# Refining a minibinder against a DUF5606 domain-containing protein

The starting design is a helical minibinder of 91 residues, modelled against a DUF5606 domain-containing protein from Flavobacteriia.

Target sequence: MGLEKIVAISGKPGLYEIITQTKGGLIVQSLIDKKRLPINAMHNVSVLNDIAIYTYDDEIPLREVFKSINKKDGDIINHKENNATLLSFFGEVLPDFDEERVYPSNIKKVIQWYHILANANFDFSSVGENNEEEE

Starting design: QLLKYTKADKELAIDIFSETERIVKTYSEEEAEELFVKKLNEVLESPAYKEAKNKLIVILRAIQLFQAYMNGDEKQIKRLYAYYEKILDNQ

Modelled complex:
Amino acid sequence: MGLEKIVAISGKPGLYEIITQTKGGLIVQSLIDKKRLPINAMHNVSVLNDIAIYTYDDEIPLREVFKSINKKDGDIINHKENNATLLSFFGEVLPDFDEERVYPSNIKKVIQWYHILANANFDFSSVGENNEEEE
Amino acid sequence: QLLKYTKADKELAIDIFSETERIVKTYSEEEAEELFVKKLNEVLESPAYKEAKNKLIVILRAIQLFQAYMNGDEKQIKRLYAYYEKILDNQ
């Protein structure tokens, strides 16, 4: 399972994996409850593999942030922690993140998505833009 | 997993991206939606779709492109054409 097939859908909680095409759209499956639902051309879909996090010098792909969270020693915080805790944690994961453009709400979403992926047994060591060893 | 785009993947991408662009630039939002859905259904029967190895990803990107045009999201449109070019370059 690669991040290229993992999407977030506007207005719908959680993350989804693309399963197949149907008439007028796609069938996706929730990583949380495994329920399937159709999506169509009117749904706004974000592909996780496309997302980047601002740093002071540039930006880093979200997939690399996930790898960093996965390698971190100790427990990974809950996305419902207060803003100070979220900011402190994220500073440990990505010391160069741009605090003027990356908000606590963005960090909350990243942590929430990390836990969804982890609970679905996603293999974080397999993500990378051209990692030949992941298969 | 390294994504490698086949000739059929490229043919599918060219087919649906070019038609998506034509539709969104030519027709009203209501007409464009109807025509795009019709195109999605047409590609299910195409030889390129049947042979494509990354067909679901290509279809997803076309849906994203349609939505980006409907929302006037110029930044997303630019990103999706960059992705499209990667499909064409077999990178």

Helix 4 of the binder lies across the target's strands. Its Leu56, Ile59, Leu60 and Ile63 cover a largely hydrophobic patch that includes the target's Ile18, Leu26 and Val47, while its Arg61 forms a salt bridge with the target's Asp50. Helix 2 meets the target's Gln21 and the loops around Gly24 and Met42, and binder Tyr49, in helix 3, hydrogen-bonds to the same Gln21.

All structures and effects on binding described here come from computer prediction, not from experiment.

## Trial 1: Lys39 to Leu

Changing Lys39, in helix 2, to Leu leaves predicted affinity essentially unchanged. Neither side chain makes a steady contact with the target, which probably explains why removing the charge matters so little. The starting design is retained.

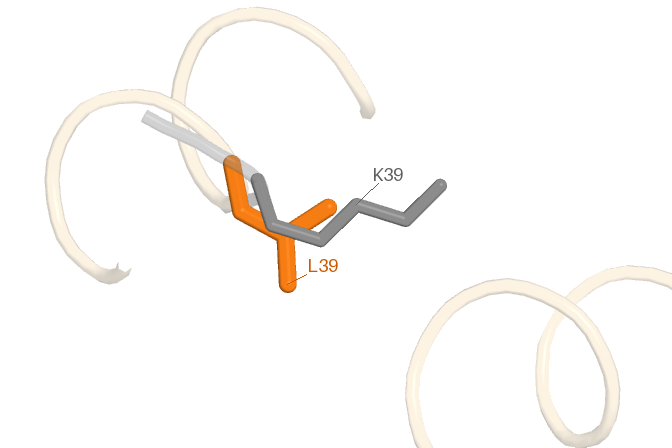
Lys39 to Leu, with no target residue near enough to draw; in the close-ups, old side chains are gray, new ones orange and target residues blue. Each close-up shows one of several predicted models, with close polar atoms joined by dashes; the text counts only contacts that most of the models share.

## Trial 2: Glu51 to Gln, Ile57 to Glu and Gln67 to Ala

This variant is predicted to bind more weakly than the starting design, and it cannot be placed reliably on the target. Glu51, in helix 3, had no steady contact. In helix 4, Ile57 rested against the target's Lys5, and Gln67 against its Met42 and His43. Losing that packing may be the cause, but the effects cannot be separated. All three changes are dropped.

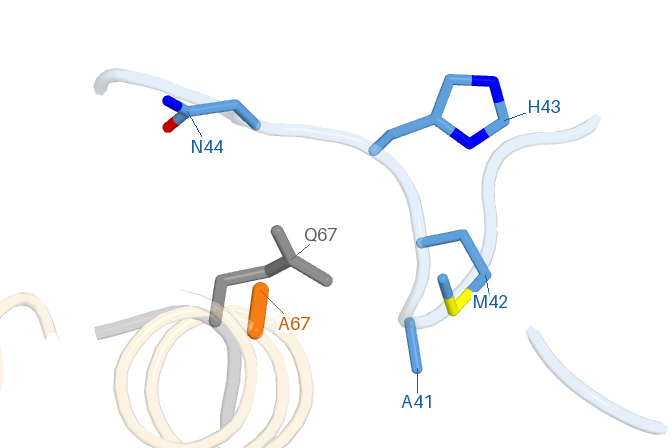
Gln67 to Ala, shown with the target's Ala41, Met42, His43 and Asn44.

## Trial 3: Glu33 to Phe, Asn41 to Asp and Leu44 to Arg

With these three changes in helix 2, predicted affinity increases. Glu33 touched only the target's Met42, whereas the broad ring of Phe33 also covers Asn40 and Ala41. Asp41 stays against the target's Lys23, placing a negative charge near a positive one, and the hydrogen bond at this position shifts from the backbone of Gly24 to that of Lys23. Arg44 lies against the target's Gln21, as Leu did.

This trial alone cannot apportion the gain. All three changes are carried forward in the best design so far.

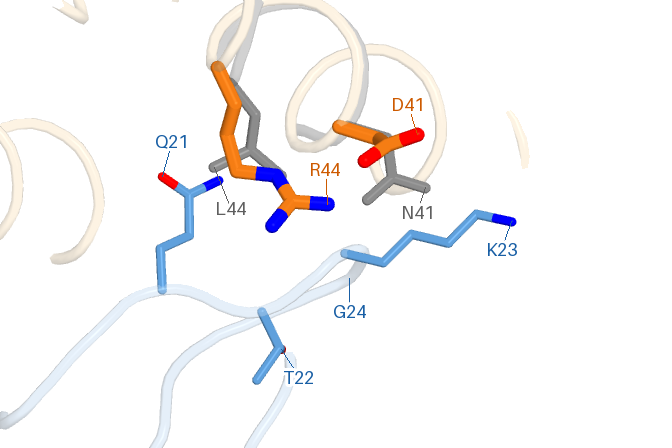
Asn41 to Asp and Leu44 to Arg, beside the target's Gln21, Thr22, Lys23 and Gly24.

## Trial 4: Arg61 to Met

Replacing Arg61, in helix 4, with Met is expected to reduce affinity sharply. Arginine packs against the target's Val47 and pairs with its Asp50, while methionine holds no steady contact. Met is long and flexible but uncharged, so the lost salt bridge is the likeliest cause. Arg61 stays.

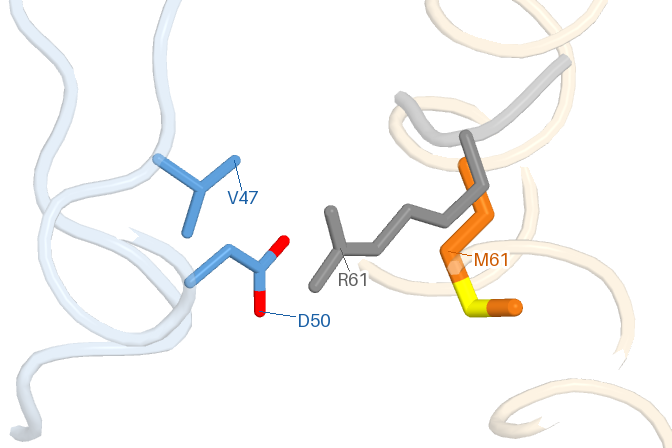
Arg61 to Met, with the target's Val47 and Asp50.

## Trial 5: Gln67 to Arg

With Arg in place of Gln67, the design is predicted to bind more tightly. In the best design so far, the glutamine touches only the target's Met42. Arginine extends along Met42, His43 and Asn44, and its greater reach plausibly suits this partly polar loop. Elsewhere, binder Tyr83 gains a hydrogen bond to the target's Asp50. Arg67 is carried forward.

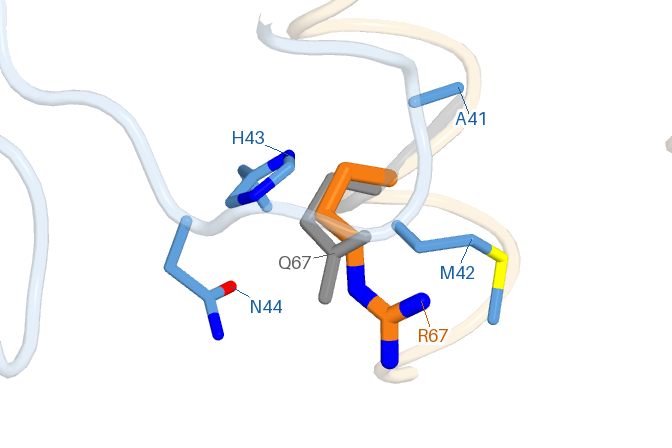
Gln67 to Arg, alongside target residues Ala41 to Asn44.

## Trial 6: Leu3 to Glu, Asp41 to Tyr and Leu56 to Thr

Predicted affinity decreases greatly when these changes are combined. Near the binder's N terminus, Glu3 loses the contact that Leu made with the target's Glu133, perhaps through charge repulsion. Tyr41 still meets the target's Lys23 but lacks a negative charge. Thr56 keeps the target's Ile18 and Thr20 and trades Gln21 for Leu26, putting a smaller, more polar side chain on the hydrophobic patch. Any of these could contribute, and none is kept.

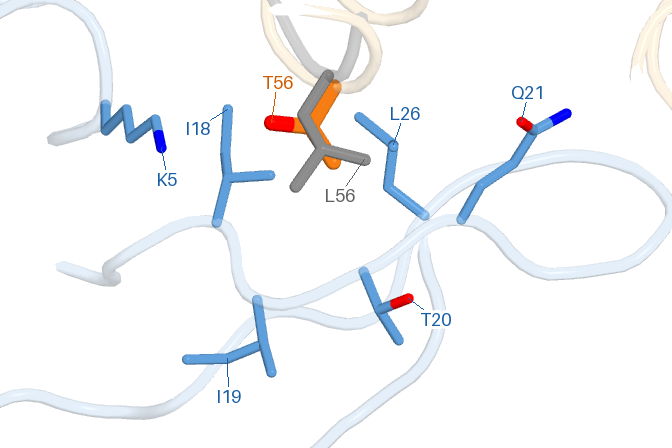
Leu56 to Thr, with target residues including Ile18, Thr20, Gln21 and Leu26.

## Trial 7: Arg67 to Ala

Shortening Arg67 to Ala gives what is expected to be a weaker binder. Where arginine lies along the target's Met42, His43 and Asn44, alanine only grazes the loop. A methyl group appears too short to fill this space, so Arg67 remains.

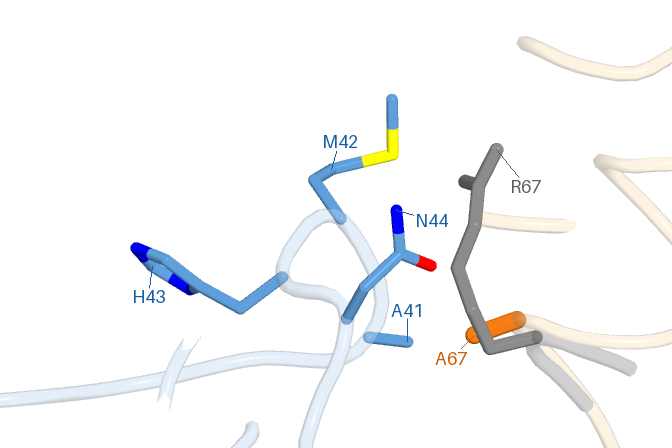
Arg67 to Ala, facing the target's Ala41, Met42, His43 and Asn44.

## Trial 8: Gln1 to Val, Leu3 to Met and Arg67 to Tyr

This combination is predicted to bind about as tightly as the best design so far. Position 1 only brushes the target with either side chain, and Met3 loses the contact with the target's Glu133. Tyr67 covers the same target residues as arginine: Met42, His43 and Asn44. Size may therefore matter more than charge at position 67, although the other changes could mask a difference. The variant is not adopted.

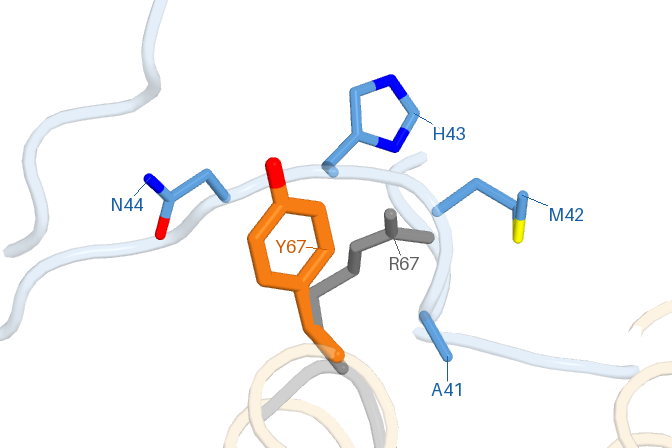
Arg67 to Tyr, next to target residues Ala41 to Asn44.

## Trial 9: Leu40 to Arg

Changing Leu40, in helix 2, to Arg is predicted to make binding much weaker, and no dependable bound arrangement emerges. Leucine packs against the target's Gly24 while its backbone hydrogen-bonds to Gln21. Glycine has no side chain and allows a close approach, which probably leaves little room for a long, charged residue. Leu40 is retained.

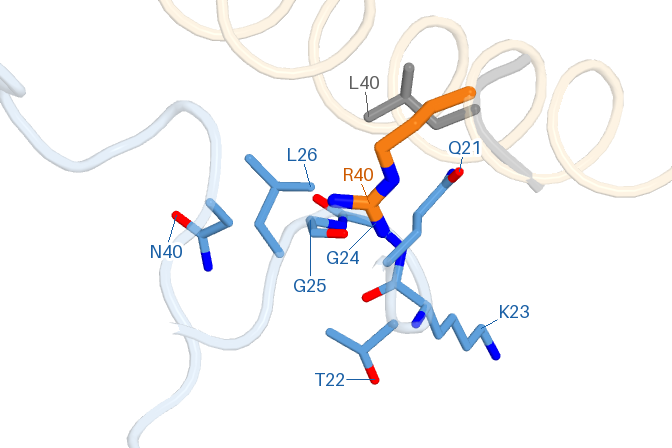
Leu40 to Arg, with the variant laid onto the earlier design's pose near the target's Gln21, Gly24 and Leu26.

## Trial 10: Tyr84 to Arg

Substituting Arg for Tyr84, in helix 5, is expected to enhance affinity. Neither residue touches the target steadily. Elsewhere, binder Leu2 gains contact with the target's Asn130 and binder Arg61 with its Val47, while binder Tyr83 loses its hold on Asp50. These shifts do not clearly explain the gain, which may be indirect. Arg84 joins the best design so far.

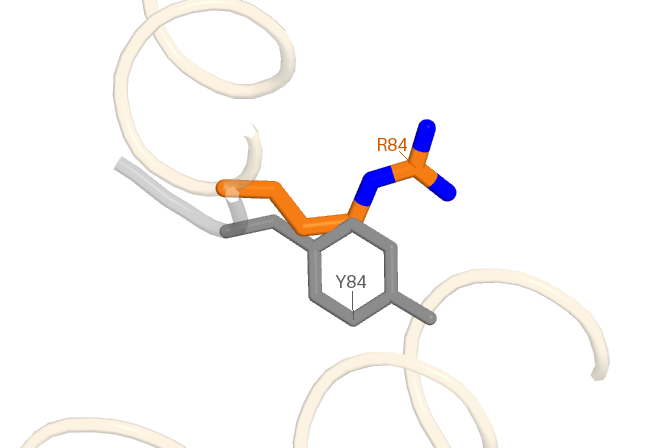
Tyr84 to Arg, with no target residue close enough to appear.

## Trial 11: Leu56 to Met, Gln64 to Tyr and Phe66 to Val

These three changes in helix 4 produce a large decrease in predicted affinity and leave the binder's placement uncertain. Leu56 sat against the target's Ile18, Thr20 and Gln21, Gln64 hydrogen-bonded to the backbone of its Val45, and Phe66 covered its Ala41. The replacements alter shape, remove an amide and take away bulk, respectively. No single change can be blamed, and all are discarded.

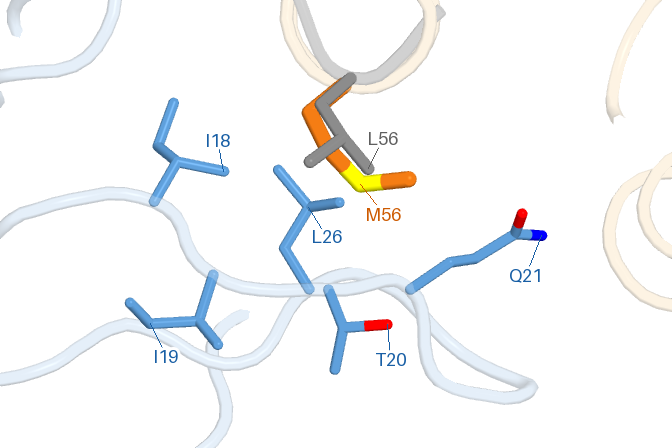
Leu56 to Met, with the target's Ile18, Ile19, Thr20, Gln21 and Leu26.

## Trial 12: Ile63 to Met

With Met replacing Ile63 in helix 4, predicted affinity stays about level. Methionine keeps the contacts with the target's Gly25, Leu26 and Ala41 and also reaches Ile39 and Asn40. However, binder Phe33 loses the target's Ala41, and binder Leu40 loses its Gly24. The gains and losses may cancel, so touching more residues need not help. Ile63 stays.

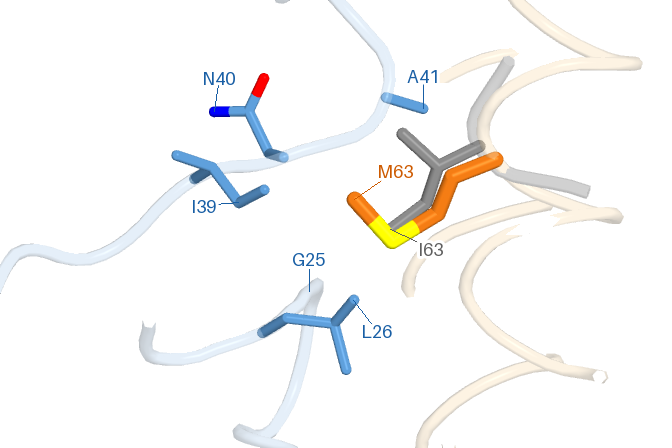
Ile63 to Met, among the target's Gly25, Leu26, Ile39, Asn40 and Ala41.

## Trial 13: Phe33 to Met, Arg44 to Glu and Arg67 to Ala

This variant is expected to be a far weaker binder, and its position on the target is unresolved. It removes the ring that covered the target's Asn40 to Met42, reverses the charge beside its Gln21, and cuts back the arginine along its Met42 to Asn44. Ala67 alone lowered predicted affinity in trial 7 and probably contributes, but the shares of the other two are unknown. None is carried forward.

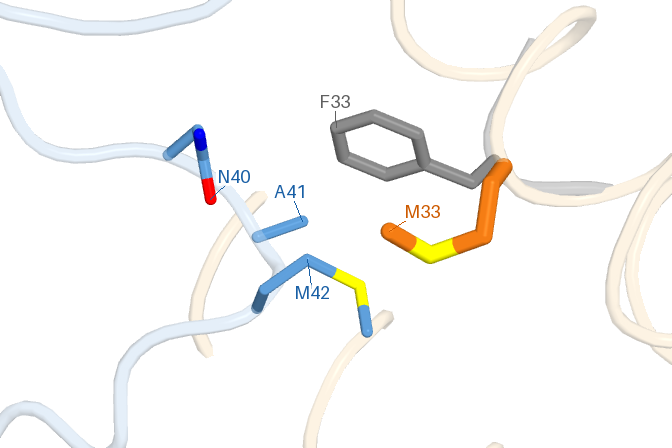
Phe33 to Met, with the variant laid onto the earlier design's pose beside the target's Asn40, Ala41 and Met42.

## Trial 14: Leu60 to Lys

When Leu60 in helix 4 becomes Lys, predicted affinity decreases steeply and the model finds no convincing way to seat the binder. Leucine nestles among the target's Val7, Ile18, Leu26 and Val47, all hydrophobic. Burying a charge there would mean stripping away its water without offering a partner, a likely reason for the loss. Leu60 is kept.

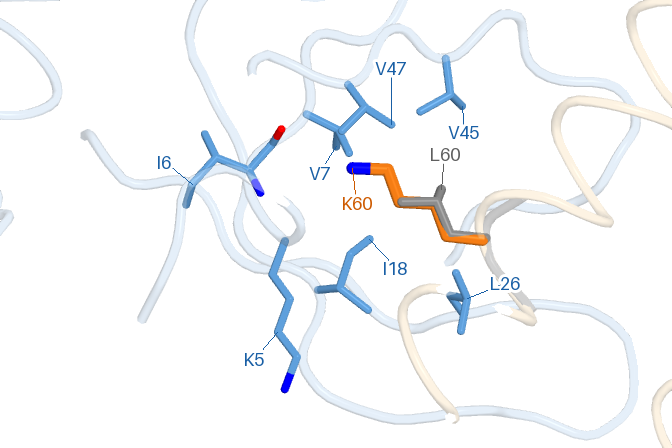
Leu60 to Lys, with the variant laid onto the earlier design's pose near the target's Val7, Ile18, Leu26 and Val47.

## Trial 15: Asp41 to Asn

Returning Asp41 to Asn is expected to reduce affinity. Both residues lie against the target's Lys23, and Asn even adds a hydrogen bond to its backbone, though binder Leu40 and Arg67 each lose a contact. Because Asp and Asn are so similar in shape, the result suggests that a negative charge near Lys23 helps, even without a modelled salt bridge. Asp41 remains.

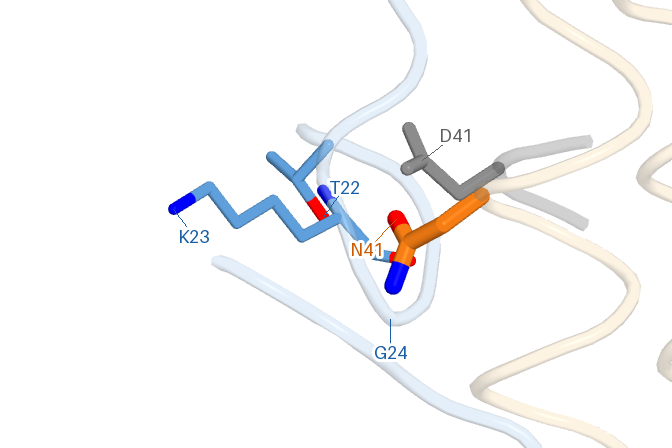
Asp41 to Asn, beside the target's Thr22, Lys23 and Gly24.

## Trial 16: Leu2 to Ile

Exchanging Leu2 for Ile makes no appreciable difference to predicted affinity. Leucine packs against the target's Asn130 and forms a backbone hydrogen bond with it, whereas isoleucine merely skims the target's Glu4. Contacts made by this terminal loop thus seem to contribute little. The change is not kept.

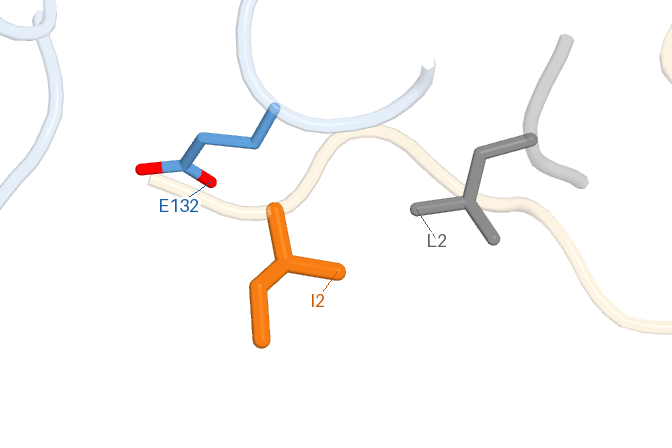
Leu2 to Ile, with the old binder laid onto the new pose and the target's Glu132 drawn.

## Trial 17: Phe33 to Met

With Phe33 alone changed to Met, the design is predicted to bind more weakly. Phenylalanine spans the target's Asn40, Ala41 and Met42, but methionine reaches only Met42, as the original glutamate did. Binder Asn71 also loses its hydrogen bond to the target's Asn44. A broad ring appears to fit this loop better than a flexible chain, and Phe33 is retained.

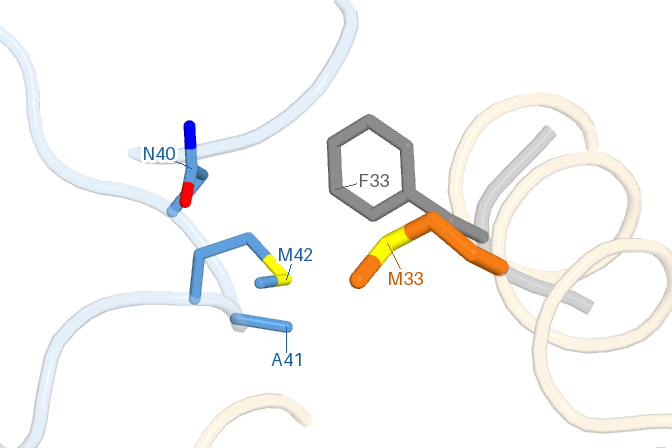
Phe33 to Met, with the target's Asn40, Ala41 and Met42.

## The final design

The best design overall comes from trial 10 and is predicted to bind much more tightly than the starting design, with a confidently modelled interface. Its new residues are Phe33, Asp41, Arg44, Arg67 and Arg84.

Final design: QLLKYTKADKELAIDIFSETERIVKTYSEEEAFELFVKKLDEVRESPAYKEAKNKLIVILRAIQLFRAYMNGDEKQIKRLYAYREKILDNQ

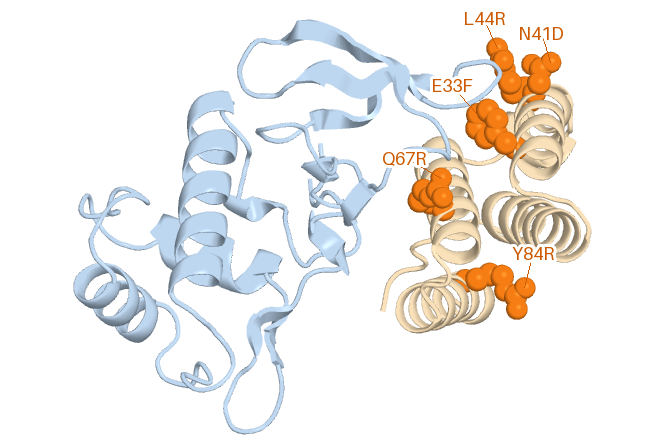
The whole final complex, with the target pale blue, the binder pale orange and side chains that differ from the start as orange spheres.

## What this target wants from a binder

The predictions favor a hydrophobic face on helix 4 against the target's Val7, Ile18, Leu26 and Val47. Binder Leu60 is central, supported by Leu56, Ile59 and Ile63, and position 63 also accepts Met. Beside this patch, they favor a positive residue, Arg61, paired with the target's Asp50.

At the target's loop from Asn40 to Asn44, the predictions favor large side chains: Phe at binder position 33 and Arg at 67, where Tyr may also serve. At the loop containing the target's Lys23 and Gly24, they favor Asp at binder position 41 and Leu at 40. Arg84 is favored too, for reasons the contacts leave open.

Binder Arg44, Leu56, Ile57, Gln64 and Phe66 all touch the target but are never varied alone, so their individual importance is uncertain. The changes at positions 2 and 39 make little predicted difference.

The predictions argue against putting a long, positive side chain at position 40 or 60, removing the charge at 41 or 61, or reducing the surface that positions 33 and 67 present to the target.